# Changing a nanobody against a glutaredoxin-like domain

A glutamine on a helix marks this site on a glutaredoxin-like domain from Pseudomonadota. Its amide can both donate and accept hydrogen bonds, and small alanines lie a turn away. The structures and binding effects described here are plausible, but all were computed rather than measured.

Target sequence: MKPKLTVLSREYCHLCHEMIAALQQLQGRFSFEVEVVDVDRHPALEAKWGDKVPVLLDGEIEICHYHLNVEALDARLARMK

Starting nanobody: QVQLQESGGGLVQAGGSLRLSCAVSGSTFIFDLMGWYRQAPGKQREFVASILSSGSTIYRDSVKGRFTISRDNAKNTVYLQMNSLKPEDTAVYYCNAGRLDYRRARFLENYWGQGTQVTVSS

Predicted structure:
Amino acid sequence: MKPKLTVLSREYCHLCHEMIAALQQLQGRFSFEVEVVDVDRHPALEAKWGDKVPVLLDGEIEICHYHLNVEALDARLARMK
Amino acid sequence: QVQLQESGGGLVQAGGSLRLSCAVSGSTFIFDLMGWYRQAPGKQREFVASILSSGSTIYRDSVKGRFTISRDNAKNTVYLQMNSLKPEDTAVYYCNAGRLDYRRARFLENYWGQGTQVTVSS
Repeated sequence: MKPKLTVLSREYCHLCHEMIAALQQLQGRFSFEVEVVDVDRHPALEAKWGDKVPVLLDGEIEICHYHLNVEALDARLARMK
Repeated sequence: QVQLQESGGGLVQAGGSLRLSCAVSGSTFIFDLMGWYRQAPGKQREFVASILSSGSTIYRDSVKGRFTISRDNAKNTVYLQMNSLKPEDTAVYYCNAGRLDYRRARFLENYWGQGTQVTVSS
């Protein structure tokens, strides 16, 4: 099964779009799936993460926020092999 | 109908340079991602470089510092400047352009060119 990662995002968020585009491109090089969650539709997530979006998560574990950290992503995916 | 046309490939000596171009026709849309992939004989196609509509760039580690991707949105064209070429860079280079669904992190539209051969001799 491929790992499923979560991007916490918002509408009209340029930094979010950059992270999502980078992740889409990396799916060809690394094996993972991405789910995008809009924090404005989930009050608990907005309260906890709203000031940090975009956030890349593996479950409850933060891989990075604001900018994609490819080294952190690679290290996290390697632990799941 | 959207078409991607690569140009600029050819034969070059190791250490040399080439510049690839890929022009998009059939649309004035500015794609979210444009980029280059390559496929050597007997290998799987691999990512080389991409550029977002914002100008942000992503590179394969093995080409960082040698290759530069750029785009001209007015011409709907993406370029790959390839310097310090090595025999390992020999491949068919494919242009790619895509429009993203940011809510689902997937392509709404995804187009590929036919490829241009790059051969680097020792």

Residues are numbered sequentially along each chain, not by an antibody scheme. Initially, the glutamine, Gln25, hydrogen-bonded to the nanobody's framework Tyr37, while the binding loops CDR2 and CDR3 lay against the same helix. Each design changed the parent sequence, meaning the best one so far.

## Leucine 52 to arginine

Changing leucine 52 to arginine in CDR2 was predicted to be very harmful. Leucine had rested against the target's Glu18 and Ala21. Arginine might in principle pair with the glutamate, but no reliable binding arrangement emerged.

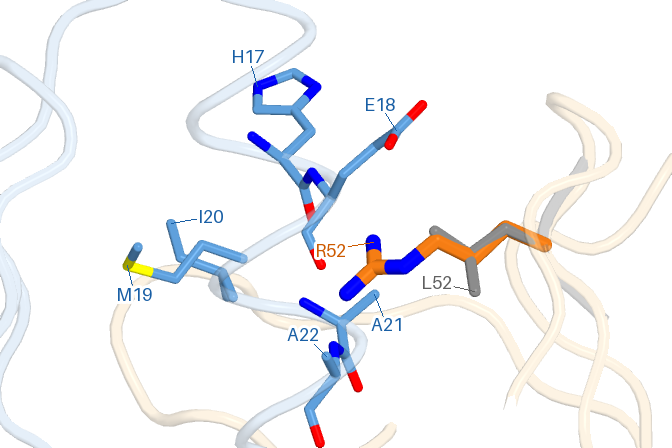
Leucine 52 to arginine, overlaid on the earlier pose near Glu18 and Ala21, with the old side chain gray, the new one orange and target residues blue. Here and below, any dashes link polar atoms that lie close in one sampled model; the text follows the consensus of the predictions, so the two can differ.

## Arginine 103 to leucine

Replacing arginine 103 with leucine in CDR3 was computed to be strongly unfavorable. Arginine had formed a salt bridge with the target's loop residue Glu11, which uncharged leucine cannot do. The complex could no longer be modelled with confidence.

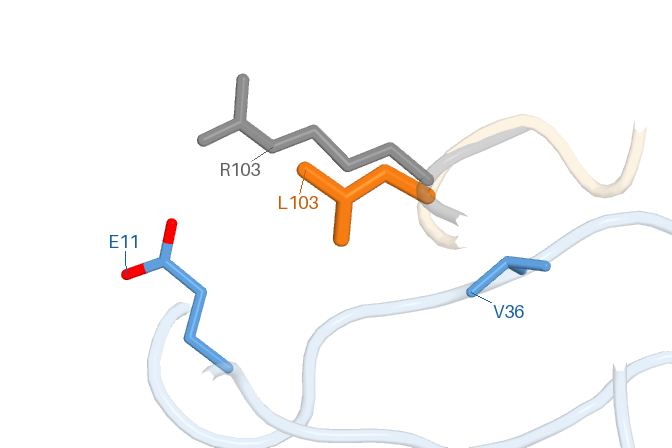
Arginine 103 to leucine, with the target's Glu11 and Val36.

## Leucine 100 to tyrosine

Leucine 100 to tyrosine, also in CDR3, was predicted to be highly damaging. Leucine had nestled against the target's Ala21 and Gln24. The variant's placement was uncertain, perhaps because a rigid ring needed more room.

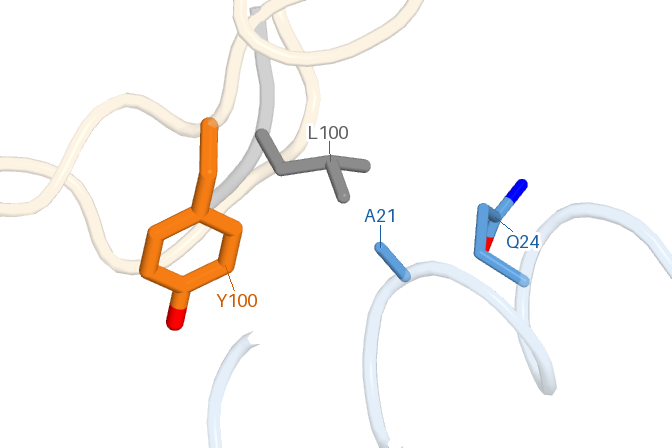
Leucine 100 to tyrosine, overlaid on the earlier pose beside Ala21 and Gln24.

## Leucine 52 to lysine

The change of leucine 52 to lysine was computed to be very unfavorable. Like arginine, lysine gave no dependable pose. Leucine's nonpolar contact with the target's Ala21 probably mattered more than any attraction to Glu18.

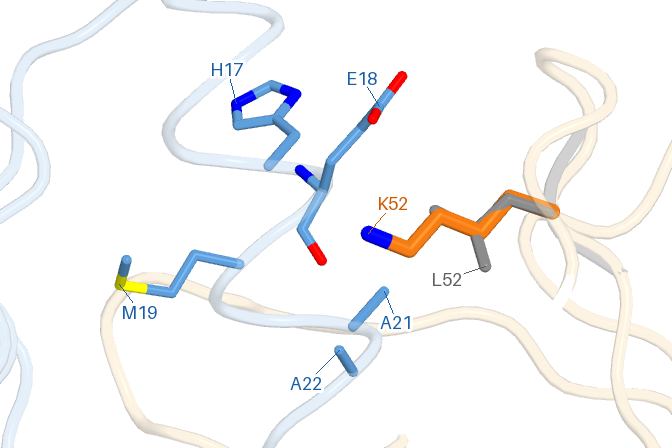
Leucine 52 to lysine, overlaid on the earlier pose near Glu18 and Ala21.

## Tyrosine 102 to glutamate

Turning CDR3's tyrosine 102 into glutamate was predicted to be severely harmful. The ring had covered the target's His17 and Ile20, a surface that a small charged group probably suits poorly. No convincing complex was found.

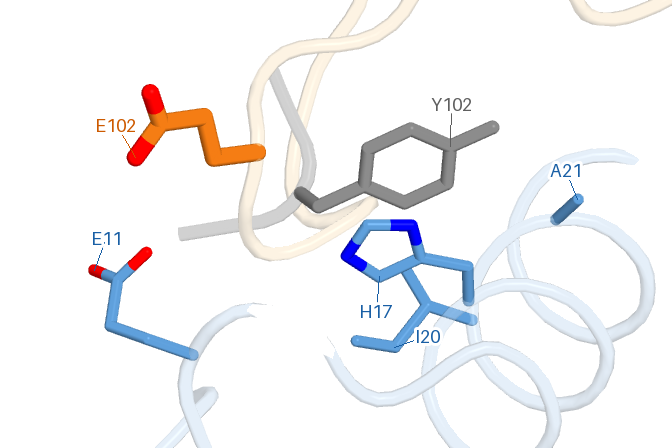
Tyrosine 102 to glutamate, overlaid on the earlier pose near His17 and Ile20.

## Asparagine 110 to arginine

Asparagine 110 to arginine in CDR3 was predicted to be highly advantageous, and this design became the parent sequence. Neither residue touched the target consistently, yet contacts moved elsewhere. The binder's Leu33 traded Ala21 for Gln24, Phe47 traded Gln25 for Gly28, and a backbone hydrogen bond between Ser50 and Gln25 replaced the bond from Tyr37. These shifts do not readily explain the gain, although an indirect effect on loop shape is possible.

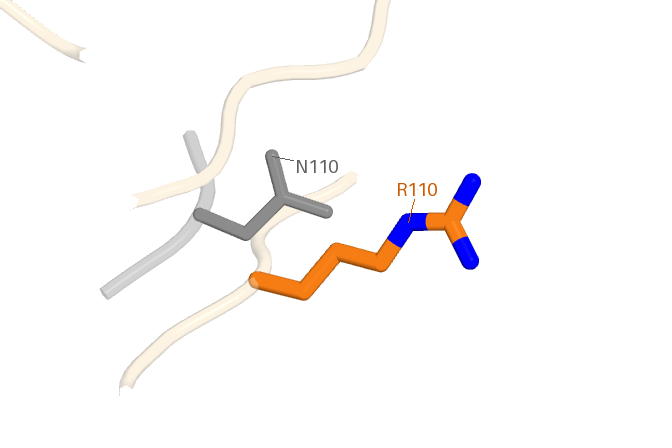
Asparagine 110 to arginine, with no target residue close enough to draw.

## Serine 56 to tyrosine

Changing serine 56 to tyrosine in CDR2 was computed to be strongly favorable, so it joined Arg110 in the parent sequence. Serine had made a backbone hydrogen bond with the target's Gln25, whereas tyrosine lay against Glu18, and the nanobody shifted. Its Tyr37 regained the bond to Gln25, Leu33 left Gln24, and Phe47 moved from Gly28 and Arg29 to Gln25 and Leu26. The broad ring may have helped seat CDR2 on the helix.

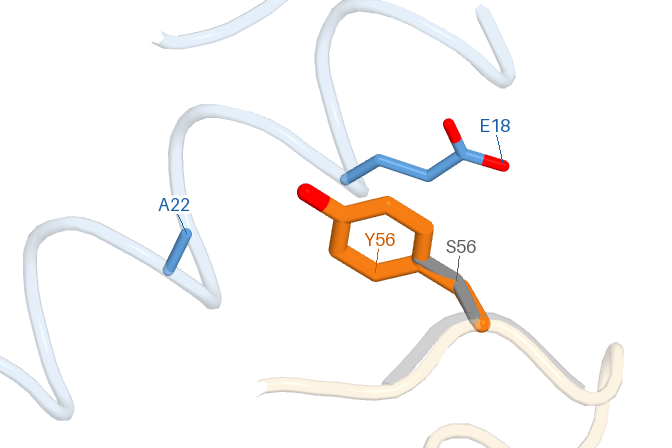
Serine 56 to tyrosine beside Glu18 and Ala22, with the old binder overlaid on the new pose.

## Tyrosine 56 to histidine

Tyrosine 56 to histidine was predicted to be very damaging. Histidine still reached the target's Glu18, but the pose moved, and the binder's Phe47, Ser50 and Ile58 lost close contact with Leu26, Gln25 and Ala21, respectively. A smaller, more polar ring apparently gave less support.

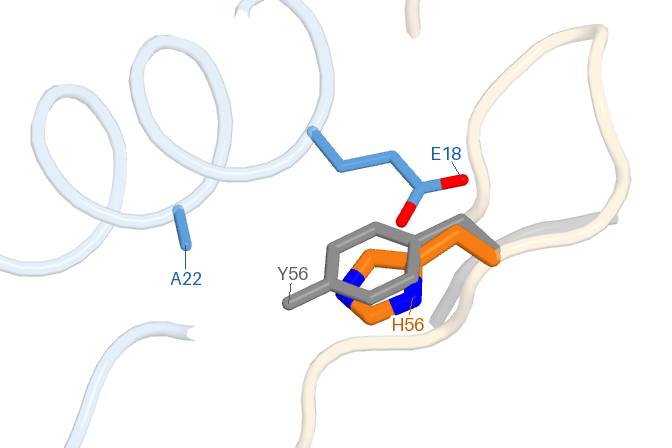
Tyrosine 56 to histidine, with the target's Glu18 and Ala22.

## Phenylalanine 107 to leucine

A change from phenylalanine 107 to leucine in CDR3 was computed to be highly unfavorable. Both touched the target's Gln24, but with leucine, Gln25 lost its bond to the binder's Tyr37 and its packing with Ser50, while Phe47 left Leu26. The flat ring may have steadied the wider interface.

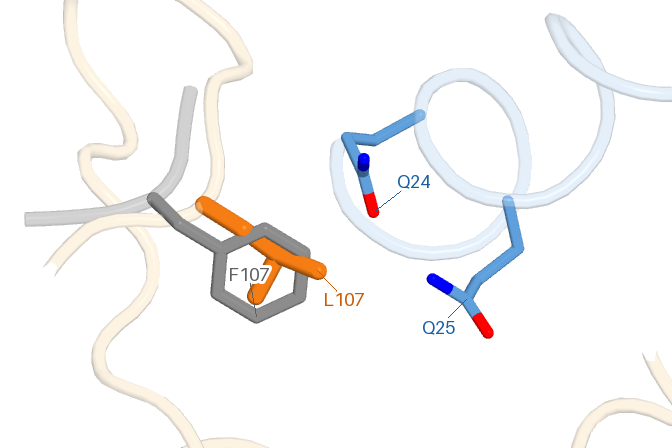
Phenylalanine 107 to leucine, with the target's Gln24 and Gln25.

## Glutamate 109 to aspartate

Glutamate 109 to aspartate was predicted to be tolerated, with essentially no difference, and the parent sequence was kept. This CDR3 change preserved the charge, and neither residue made lasting target contact. The binder's Phe47 lost Leu26 here too, suggesting that this contact alone mattered little.

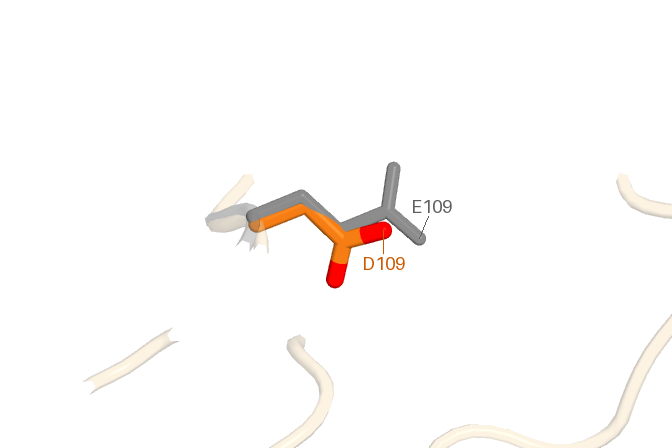
Glutamate 109 to aspartate, with no target residue near enough to show.

## Leucine 52 to arginine, alongside Tyr56 and Arg110

On the updated parent sequence, leucine 52 to arginine was predicted to be severely harmful. Leucine still met the target's Glu18 and Ala21, and arginine again left the pose unresolved. The changes carried forward had not made this position receptive to a long, charged side chain.

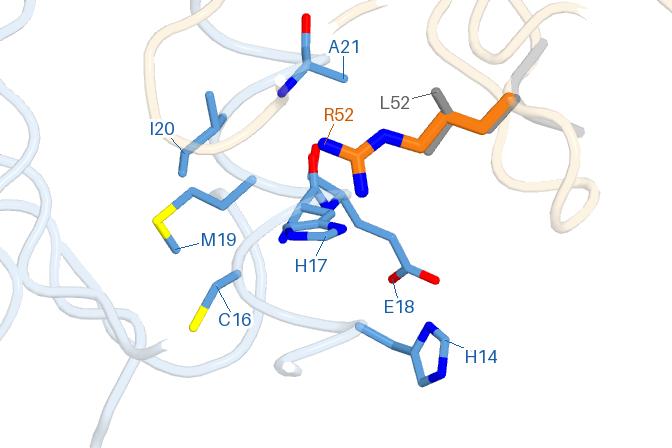
Leucine 52 to arginine, overlaid on the earlier pose near His17, Glu18 and Ala21.

## Tyrosine 102 to leucine

Swapping tyrosine 102 for leucine was computed to be strongly unfavorable. Leucine kept contact with the target's His17 and Ile20, but the nanobody shifted, loosening its Ser50 from Gln25 and Phe47 from Leu26. Nonpolar character alone seemed insufficient.

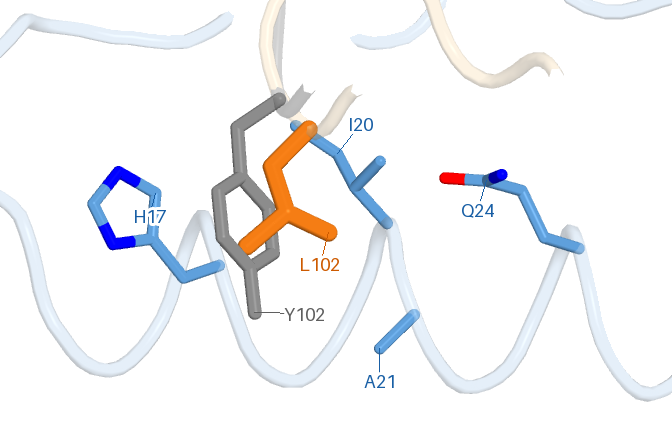
Tyrosine 102 to leucine, with the target's His17 and Ile20.

## Leucine 52 to isoleucine

Leucine 52 to isoleucine was predicted to be very damaging. Isoleucine retained the target's Glu18 and Ala21 and added Gln25, while the binder's Leu33, Ser54 and Tyr56 gained contacts. However, Tyr37 lost its bond to Gln25, and Phe47 left Gln25 and Leu26. Branching nearer the backbone may have altered the fit, and the added contacts did not compensate.

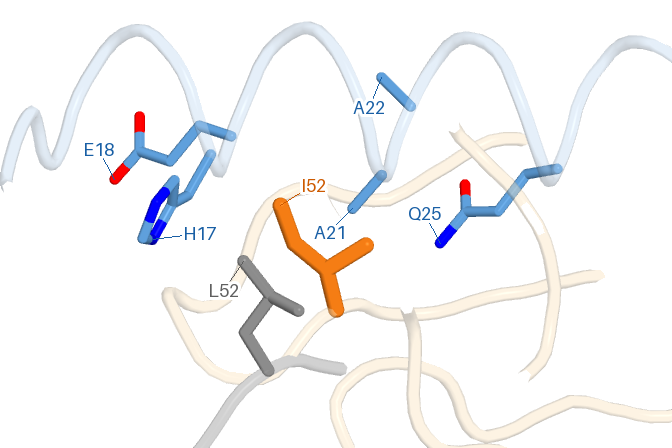
Leucine 52 to isoleucine, with the target's Glu18, Ala21 and Gln25.

## Tyrosine 102 to phenylalanine

Changing tyrosine 102 to phenylalanine was computed to be very unfavorable. The ring stayed against the target's His17 and Ile20, and only the binder's Phe47 lost a contact, with Leu26. The missing hydroxyl seemed to matter, though the contacts do not show why.

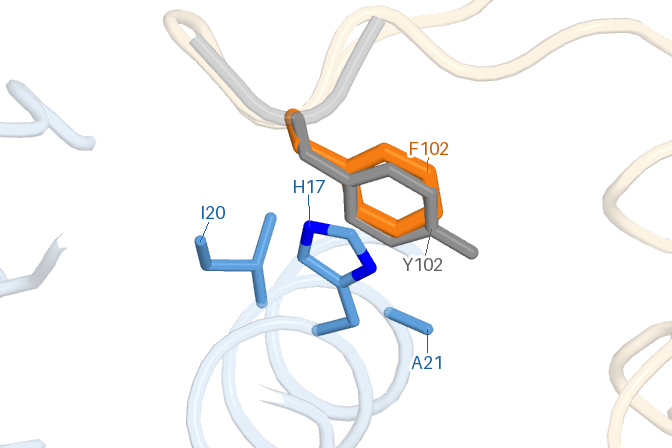
Tyrosine 102 to phenylalanine, with the target's His17, Ile20 and Ala21.

## Leucine 100 to arginine

The replacement of leucine 100 with arginine was predicted to be highly harmful. As with tyrosine, no trustworthy pose remained. The space beside the target's Ala21 and Gln24 appeared to prefer a compact nonpolar side chain.

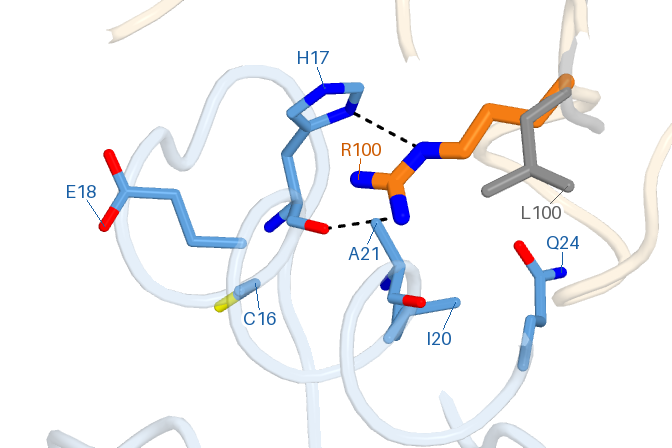
Leucine 100 to arginine, with the target's Ala21 and Gln24.

## Tyrosine 102 to asparagine

Tyrosine 102 to asparagine was predicted to be severely damaging. The short amide made no persistent contact, and the nanobody adopted a different pose. The ring's hold on the target's His17 and Ile20 had probably helped orient it.

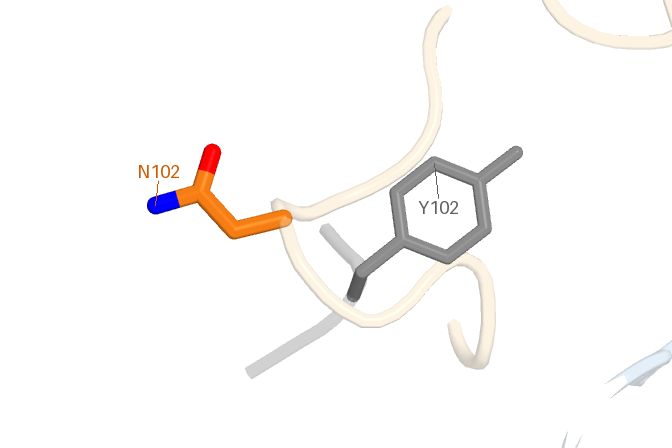
Tyrosine 102 to asparagine, with the old binder overlaid on the new pose and no target residue close enough to draw.

## Serine 50 to threonine

Changing serine 50 to threonine in CDR2 was computed to be strongly unfavorable. Both residues touched and hydrogen-bonded to the target's Gln25. The binder's Ser54 gained a bond to Glu18, but Ile58 lost Ala21 and Phe47 lost Leu26. The extra methyl group may have disturbed a close fit.

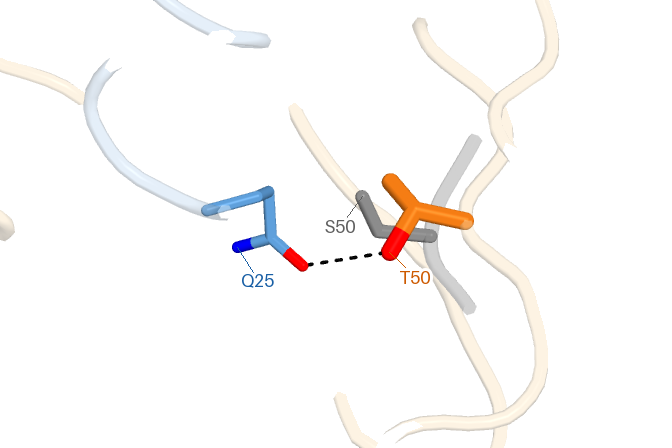
Serine 50 to threonine, with the target's Gln25.

## Leucine 52 to tyrosine

Leucine 52 to tyrosine was predicted to be very harmful. Leucine's fit against the target's Glu18 and Ala21 gave way to an uncertain pose. Together with the charged and isomeric replacements, this suggested a need for leucine's particular shape.

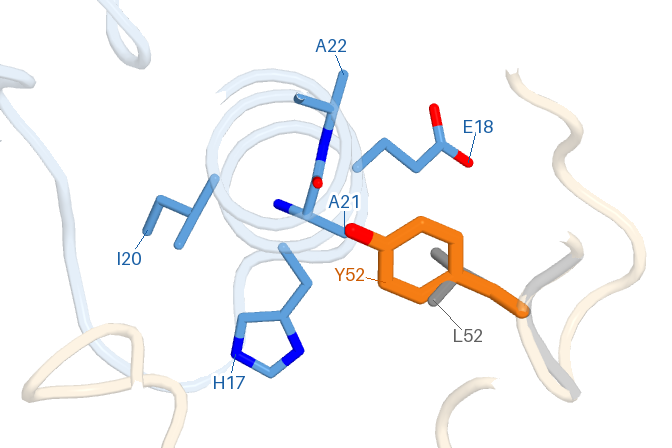
Leucine 52 to tyrosine, overlaid on the earlier pose near Glu18 and Ala21.

## Isoleucine 58 to glycine

Reducing CDR2's isoleucine 58 to glycine was computed to be highly unfavorable. Isoleucine had spanned the target's Ala21, Ala22 and Gln25, whereas glycine, lacking a side chain, held no stable contact. The binder's Phe107 also left Gln24 and Phe47 left Leu26, so the lost bulk probably had distant effects.

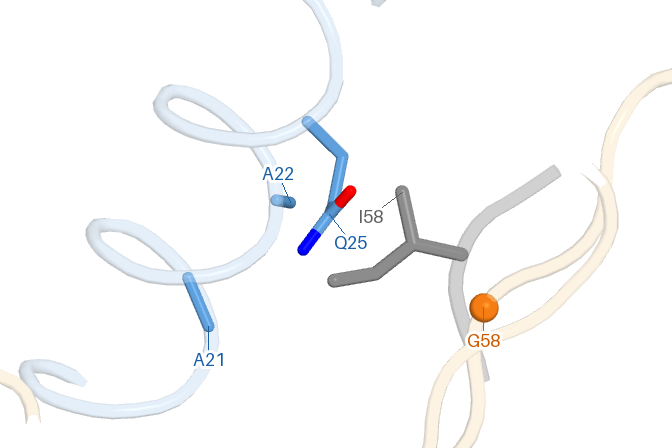
Isoleucine 58 to glycine, with the target's Ala21, Ala22 and Gln25.

## What the predictions favor

The best design combined asparagine 110 to arginine with serine 56 to tyrosine. It was predicted to be far better than the start, with a confidently modelled interface.

Final nanobody: QVQLQESGGGLVQAGGSLRLSCAVSGSTFIFDLMGWYRQAPGKQREFVASILSSGYTIYRDSVKGRFTISRDNAKNTVYLQMNSLKPEDTAVYYCNAGRLDYRRARFLERYWGQGTQVTVSS

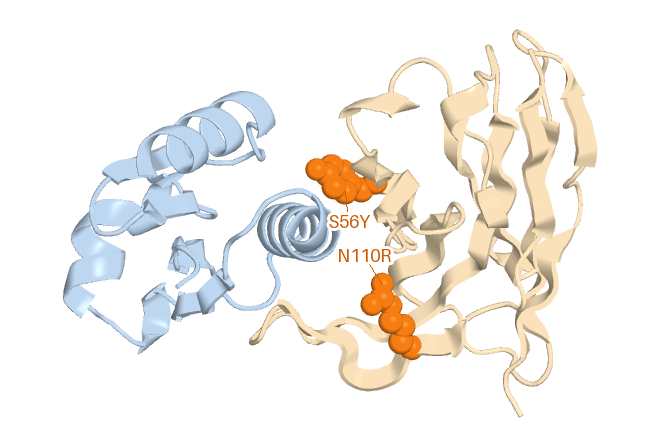
The final complex, with the target pale blue, the nanobody pale orange and the changed side chains as orange spheres.

The predictions favored hydrogen-bond partners for the target's Gln25, supplied by the binder's Tyr37 and small Ser50, with Leu33 and Phe47 alongside. Around the target's Ala21, they favored the nonpolar shapes of Leu52, Ile58 and Leu100. Large rings suited the flanks: the binder's Tyr56 against Glu18, Tyr102 against His17 and Ile20, and Phe107 against Gln24.

Arginine was favored at binder position 110, for reasons that remained unclear. Arg103 was worth keeping in the starting design, although its salt bridge was not among the final contacts. The binder's Asp61 paired with the target's Arg29, and Arg60 placed a like charge nearby, but neither was varied.

The predictions argued against long charged side chains or bulky rings at binder positions 52 and 100, and against trimming positions 56, 58, 102 or 107. Even conservative changes at 50, 52 and 102 were computed to be costly, so this target appeared to want a precise shape as well as suitable chemistry.